User: How can a nanobody grip a helix that mixes greasy and polar side chains, along with the strand beside it? That is the site on this GNAT superfamily N-acetyltransferase from Nonomuraea.

Target: MSWMSAEQAAAWHAVVAASIGHDLPGESAPTPEQVHARLTTAAPDGRRLFWLAAEDDGAVVGVAGLRLFTEQGRDHLAELELHVHPDRRRRGVGSHLLTTAIFAVQVERRRGLLTSAVADGPGDAFCAARGFLRHLTLSHVLLDLAGADDSAADASHPGYERIAEIESVNAEDDARVLAVNRRLGFLPYRRTHEYRLDVTP

Starting nanobody: QVQLVESGGGLVQAGGSLRLSCAASGSISSDALMGWYRQAPGKQRELVATIFEINITQYADSVKGRFTISRDNAKNTVYLQMNSLKPEDTAVYYCRHASLEGGRLEQYWGQGTQVTVSS

The predicted pose of the binder on its target:
């Protein structure tokens, strides 16, 4: 499907929030509003397709999204987002969502399927086992503004409280950028792997 | 090799019901995704419903609440109960058996069954 209702976006959010709470304890999950906005905002540079997998009682246990790039030079690619509720993993839900997505990639005449996974996490293992090839590792670094002096900012404004951190995401082997980030006080907190699956038409 | 035989299509008035069947035979994978896709004239083939085991399903948004997919493992048969049919549901419906082997999609299709919904 290429459209998502508020109810569907809420189900998607529930799977994502459960996954973050399980895999990345201590990290804040996106709000339902943030997920809804991301999933329902028109993509100016492409099309989106979505799939939800549910049990008999209607509980959504897995979600997949496909972004079909339309920019010249990238229109042979698609990007996969895939989440399985942690209580339903290792039961084939992820593989079945992937087989659905790969067929759509073939129908849309895309030759490469991109995805990312947190290093050493269940997504990393899933991608490796399914024939995705790693081609880039990214270091995620944060600058914590909560310890910085906020005397020049209006901290009473609710919007200001939500800007407590600045994130930078850089290739792990880019020594110059990483050195600049260290001098500015950014600290590494997460690594992700960028994966590609070549898809035969 | 997996062979898939669809049956149950036909002509029906809007608001009516049909039940499609897909009998599978051959080297059936126990962990394969079974499902129904459809293709209307001039359109791309699209997912209608899928089932893994007996209780994990996906539905296209346009059919959710009207169509129900089910599976009888003893007969290696997948069913699609289609209720409250609309003219927009007119298409050739294809049964699919799909699995992944080391990142390689292995898929088999039936020959399709025509569903025509008149207004």
């Amino acid at each position: 499907m290429s459209w998502m209702s508020a109810e569907q976006a809420a189900a998607w959010h529930a799977v994502v929030a459960a996954s973050i709470g399980h895999d990345l304890p201590g990290e804040s999950a996106p709000t339902p509003e943030q997920v809804h906005a991301r999933l329902t905002t028109a993509a100016p540079d492409g099309r989106r397709l979505f799939w939800l997998a549910a049990e008999d009682d209607g509980a959504v246990v897995g979600v997949a999204g496909l972004r079909l790039f339309t920019e010249q030079g990238r229109d042979h690619l698609a990007e996969l987002e895939l989440h399985v509720h942690p209580d339903r993993r290792r039961r084939g839900v992820g593989s079945h969502l992937l087989t659905t997505a790969i067929f759509a990639v073939q129908v849309e005449r895309r030759r490469g399927l991109l995805t990312s996974a947190v290093a050493d996490g269940p997504g990393d293992a899933f991608c490796a086992a399914r024939g995705f090839l790693r081609h880039l590792t990214l270091s995620h670094v944060l600058l914590d503004l909560a310890g910085a002096d906020d005397s020049a900012a209006d901290a009473s404004h609710p919007g200001y409280e939500r800007i407590a951190e600045i994130e930078s995401v850089n290739a792990e082997d880019d020594a110059r950028v990483l050195a600049v980030n260290r001098r500015l006080g950014f600290l590494p907190y997460r690594r992700t792997h960028e994966y590609r699956l070549d898809v035969t038409p | 090799q997996v062979q898939l035989v669809e049956s149950g299509g036909g002509l029906v008035q809007a608001g009516g019901s049909l039940r499609l069947s897909c009998a599978a035979s051959g080297s059936i994978s126990s962990d394969a995704l079974m499902g129904w896709y459809r293709q209307a004239p001039g359109k791309q083939r699209e997912l209608v419903a899928t089932i893994f085991e007996i209780n994990i399903t996906q539905y296209a948004d346009s059919v959710k609440g009207r169509f129900t997919i089910s599976r009888d493992n003893a007969k290696n048969t997948v069913y699609l109960q289609m209720n409250s049919l609309k003219p927009e549901d007119t298409a050739v419906y294809y049964c699919r058996h799909a699995s992944l082997e080391g990142g390689r999609l292995e898929q088999y299709w039936g020959q399709g069954t025509q569903v025509t919904v008149s207004s």

Reply: It must cover nonpolar surface while finding partners for the polar groups it buries. All structures and outcomes here are computed predictions, plausible but unmeasured. Numbering runs sequentially along each chain, without an antibody scheme.

User: The first step is G102R with G103P in CDR3. G102 grazes target R130 and G131, and G103 hydrogen-bonds to R130, backbone to backbone. Does the binder become less sticky?

Reply: Yes, it is predicted to be far less sticky, so the start stays. No reliable pose emerges. Proline lacks an amide hydrogen and restricts the backbone, which may disrupt that bond.

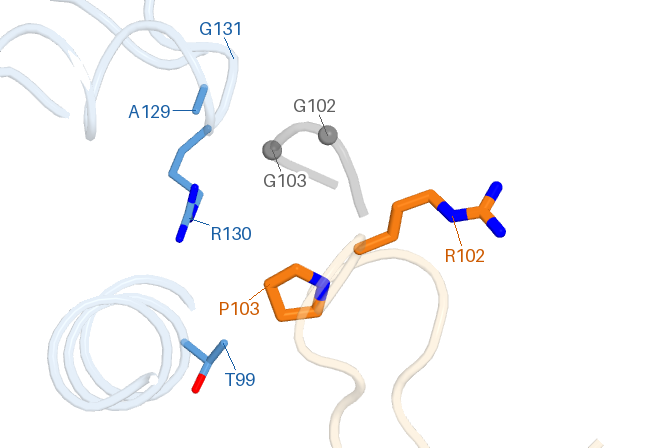
G102R and G103P laid onto the earlier pose near target R130 and G131, with old side chains gray, new ones orange and target residues blue. Throughout, dashed lines are the polar contacts of just the one model drawn; the text follows the consensus of the predictions, so the two can differ.

User: Q58 in CDR2 touches target A53 and hydrogen-bonds to T100. Could Q58V cost some grip?

Reply: No, the predicted grip tightens greatly, making this the best design so far. Valine rests against target W51 and A53, a patch that probably suits a compact nonpolar group. Binder T50 also gains contact with target H96.

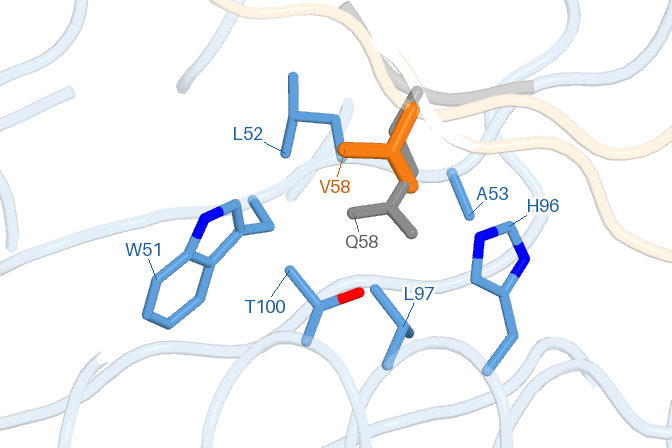
Q58V beside target W51, A53 and T100.

User: F52 lies against target R91, G92 and H96, while T57 pairs backbones with target A54. Is F52W with T57R a downgrade?

Reply: Yes, a large predicted downgrade, and both are dropped. Arginine keeps the backbone bond and adds a salt bridge to target D56, while tryptophan trades target R91 for S95. The larger ring may fit poorly, but neither swap is isolated.

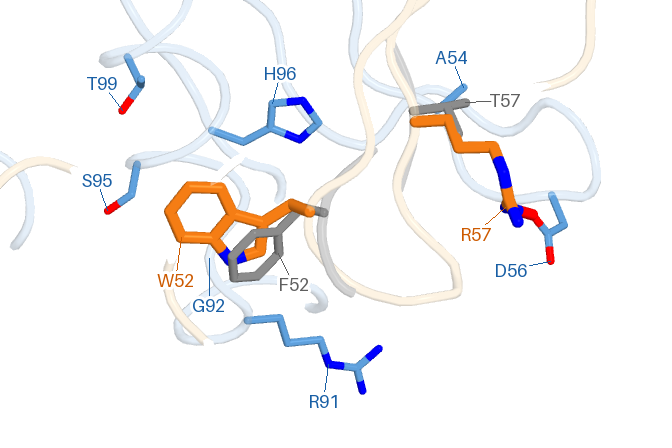
F52W and T57R near target D56, G92 and H96.

User: G103 now skims target R130, G131 and L197, and binder L105 touches target I102. Is G103S with L105A harmful or helpful?

Reply: Harmful, the prediction suggests, so neither stays. Serine meets target G131, but alanine has no lasting contact, probably leaving greasy I102 less covered.

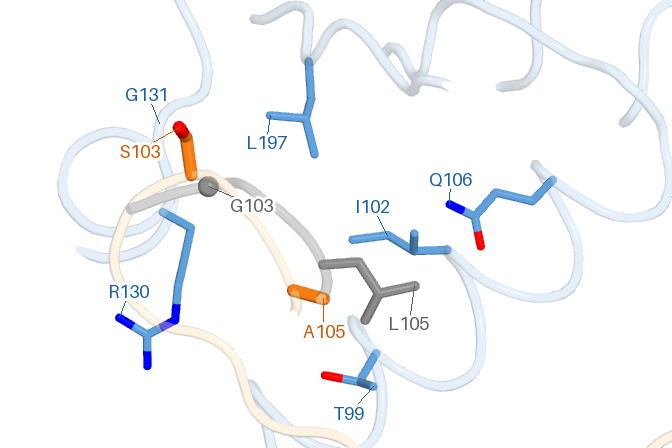
G103S and L105A near target I102 and G131.

User: T50 hydrogen-bonds to target H96, which binder F52 also covers. Is the binder less sticky with T50Y and F52T?

Reply: Yes, much less sticky in the model, and the pair is discarded. Its placement is too uncertain to read contacts, though tyrosine might crowd the histidine.

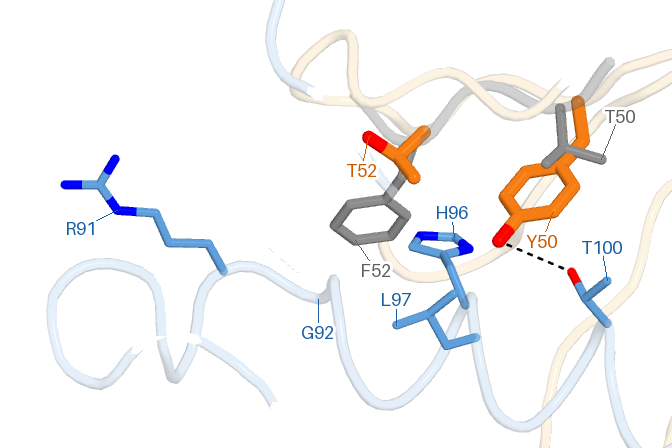
T50Y and F52T around target G92, H96 and T100.

User: Could T50P with I56L weaken the grip? T50 holds target H96, and binder I56 touches target E55 and V93.

Reply: Yes, the expected grip loosens sharply, so neither is kept. There is no dependable bound arrangement. Proline removes the hydroxyl and could distort the binder's strand.

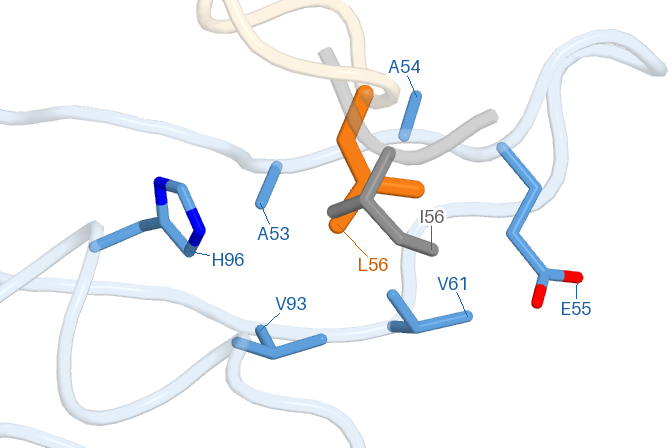
I56L near target E55 and V93.

User: Next come T50S, again facing target H96, and L100F, whose leucine touches target L98 and I102. Is this a downgrade?

Reply: No, a predicted upgrade, and both join V58 in the best design so far. Serine preserves the hydrogen bond to H96, and phenylalanine lies against target L98, T99 and R130. The ring may cover that surface better, though either swap could be responsible.

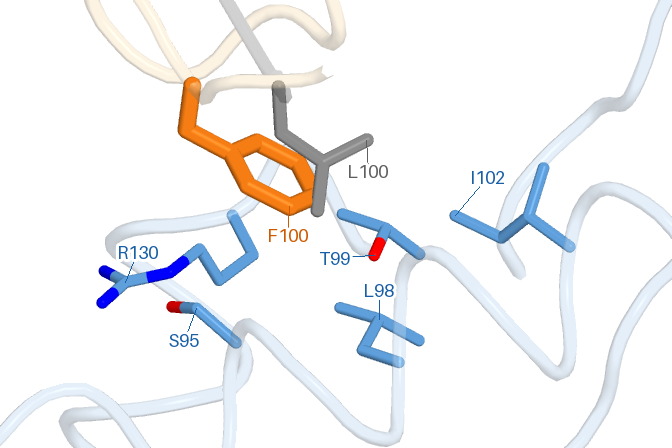
L100F among target L98, T99 and R130.

User: I56 touches target V93, and V58 sits against target W51 and A53. Is I56A with V58P harmful or helpful?

Reply: Very harmful, by the prediction, and both are set aside. The model finds no convincing pose. Alanine offers less surface, and proline may disturb the neighboring backbone bond between binder T57 and target A54.

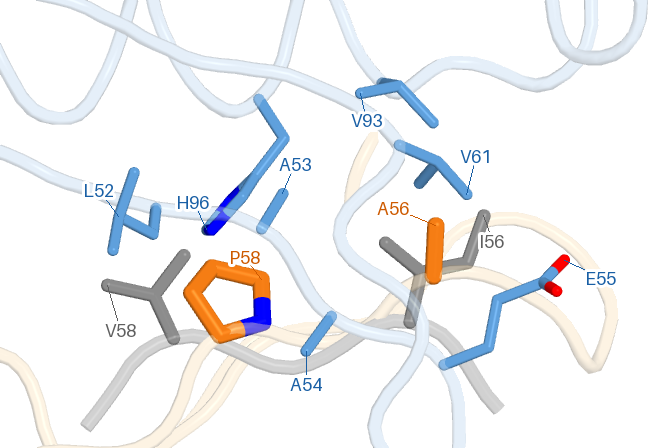
I56A and V58P near target A53, A54 and V93.

User: I51 only brushes target H96, while F100 covers target L98, T99 and R130. Do I51F and F100T make the binder less sticky?

Reply: Yes, predicted stickiness falls steeply, so I51 and F100 remain. The new contacts are uncertain. Losing the ring at 100 could hurt, as could extra bulk at 51.

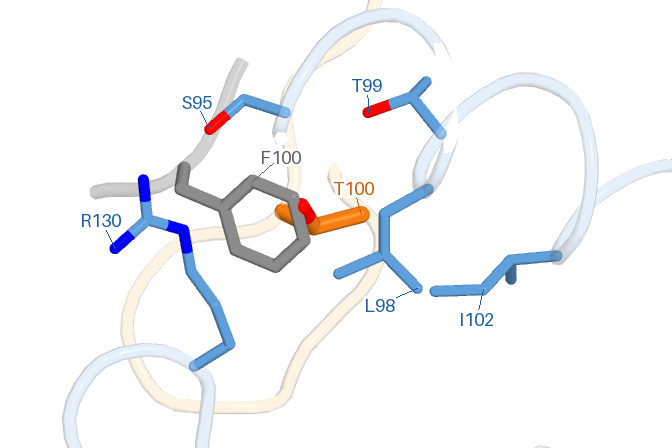
F100T beside target L98, T99 and R130.

User: Could I51T with E53W cost some grip? The old residues hardly reach target H96 and R91, respectively.

Reply: Yes, the modelled grip loosens, and the pair is dropped. Threonine still only brushes H96, while tryptophan settles against R91. These contacts don't explain the loss.

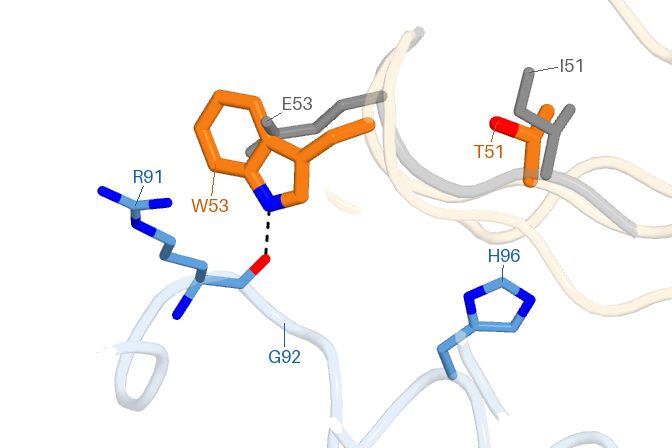
I51T and E53W near target R91 and H96.

User: L33 in CDR1 touches target H96, and F52 spans target R91, G92 and H96. Should L33Q with F52G count as a downgrade?

Reply: No, it is a computed upgrade and becomes the best design so far. Glutamine keeps the H96 contact and hydrogen-bonds to target T99. Glycine touches little, but binder E53 and I54 now meet target R91, although binder N55 loses its backbone bond to target D56. Removing the ring may let CDR2 resettle, but the credit belongs to the pair.

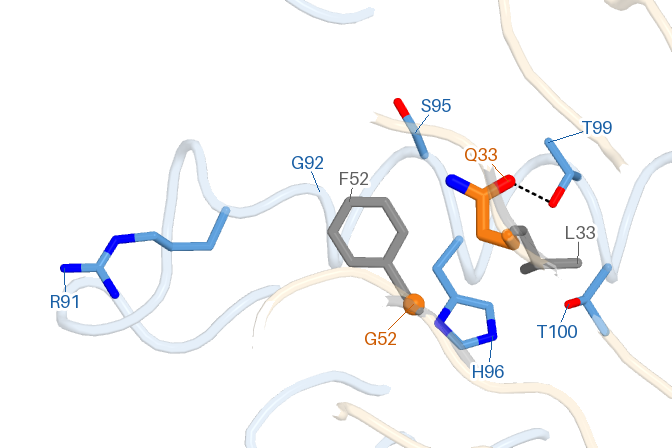
L33Q and F52G around target R91, H96 and T99.

User: N55 now scarcely meets target A54 and D56. Is N55R harmful or helpful?

Reply: Neither, apparently: predicted binding is about the same, so N55 stays. Arginine forms a salt bridge with D56, perhaps worth little because water competes for both charges.

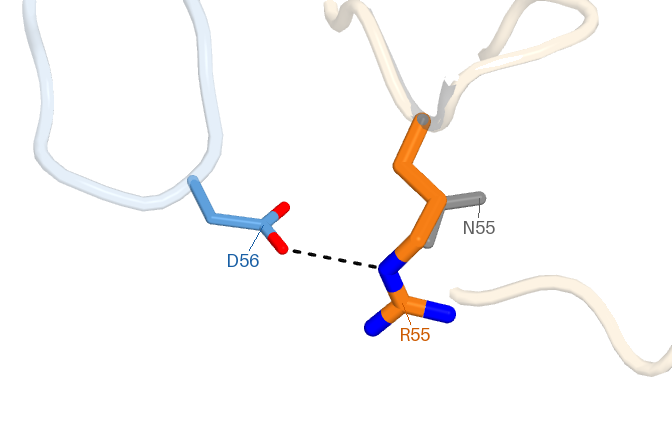
N55R beside target D56.

User: V58 nestles against target W51, A53 and H96. Is the binder less sticky with V58H?

Reply: Yes, it is expected to be far less sticky, and valine stays. Histidine touches W51 and hydrogen-bonds to the backbone of target L52, but loses the packing against A53 and H96. Like glutamine, it may be too large or polar here.

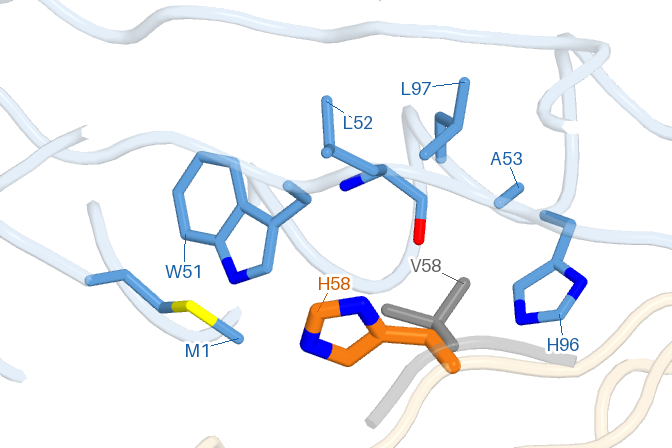
V58H among target W51, L52 and A53.

User: I54 leans on target R91. Could I54F loosen the grip?

Reply: No, the predicted grip stays about as before, and isoleucine is retained. Phenylalanine leans on the same arginine, so its extra surface seems to add little.

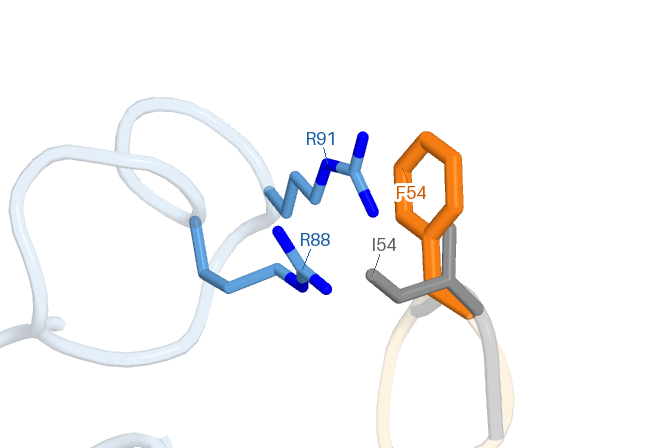
I54F near target R88 and R91.

User: G52 grazes target H96, and F100 contacts target S95, L98, T99 and R130. Is G52K with F100Y a downgrade?

Reply: Yes, a large predicted downgrade, so neither is adopted. Lysine reaches target G92 and H96, tyrosine loses S95, and binder E53 and I54 let go of target R91. Lysine may undo the resettling of CDR2, though tyrosine's hydroxyl could also be costly.

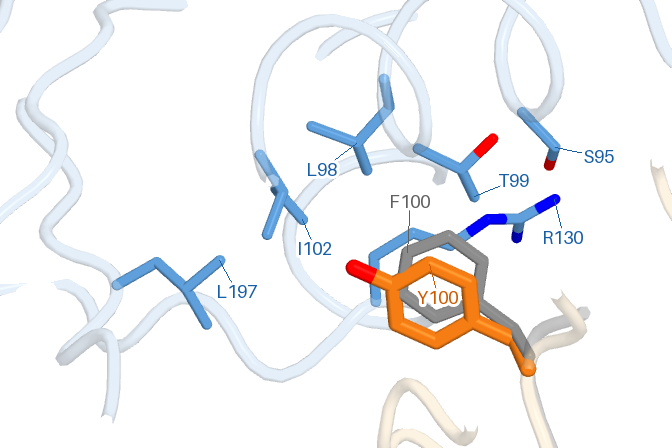
F100Y near target S95, L98, T99 and R130.

User: Which design is best overall?

Reply: The one carrying L33Q, T50S, F52G, Q58V and L100F. It is predicted to bind far better than the start, with a confidently modelled interface.

Final design: QVQLVESGGGLVQAGGSLRLSCAASGSISSDAQMGWYRQAPGKQRELVASIGEINITVYADSVKGRFTISRDNAKNTVYLQMNSLKPEDTAVYYCRHASFEGGRLEQYWGQGTQVTVSS

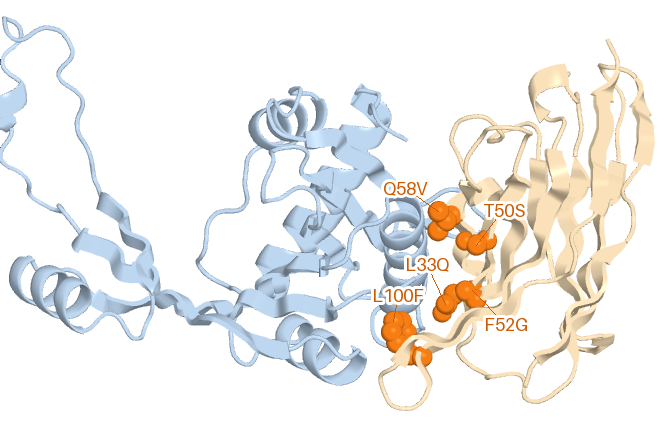
The whole final complex, with the target pale blue, the binder pale orange and side chains that differ from the start as orange spheres.

User: What does this target want from a binder?

Reply: The predictions most clearly favor a compact nonpolar side chain at binder position 58, against target W51 and A53. From paired swaps, they favor a small hydroxyl at 50 for target H96, glutamine at 33 for target T99, glycine at 52, and phenylalanine at 100 over target L98, T99 and R130.

The favored design also keeps binder T57 paired with the backbone of target A54, and nonpolar I56 and L105 against target V93 and I102, respectively. Its framework aromatics Y37 and W109 cover target F103, though no swap tests them.

The predictions disfavor larger polar residues at 58 and, less certainly because the swaps come in pairs, prolines at 50, 58 or 103, tryptophan or lysine at 52, and trimming 56, 100 or 105. An extra salt bridge at 55 or a ring at 54 brings no expected gain.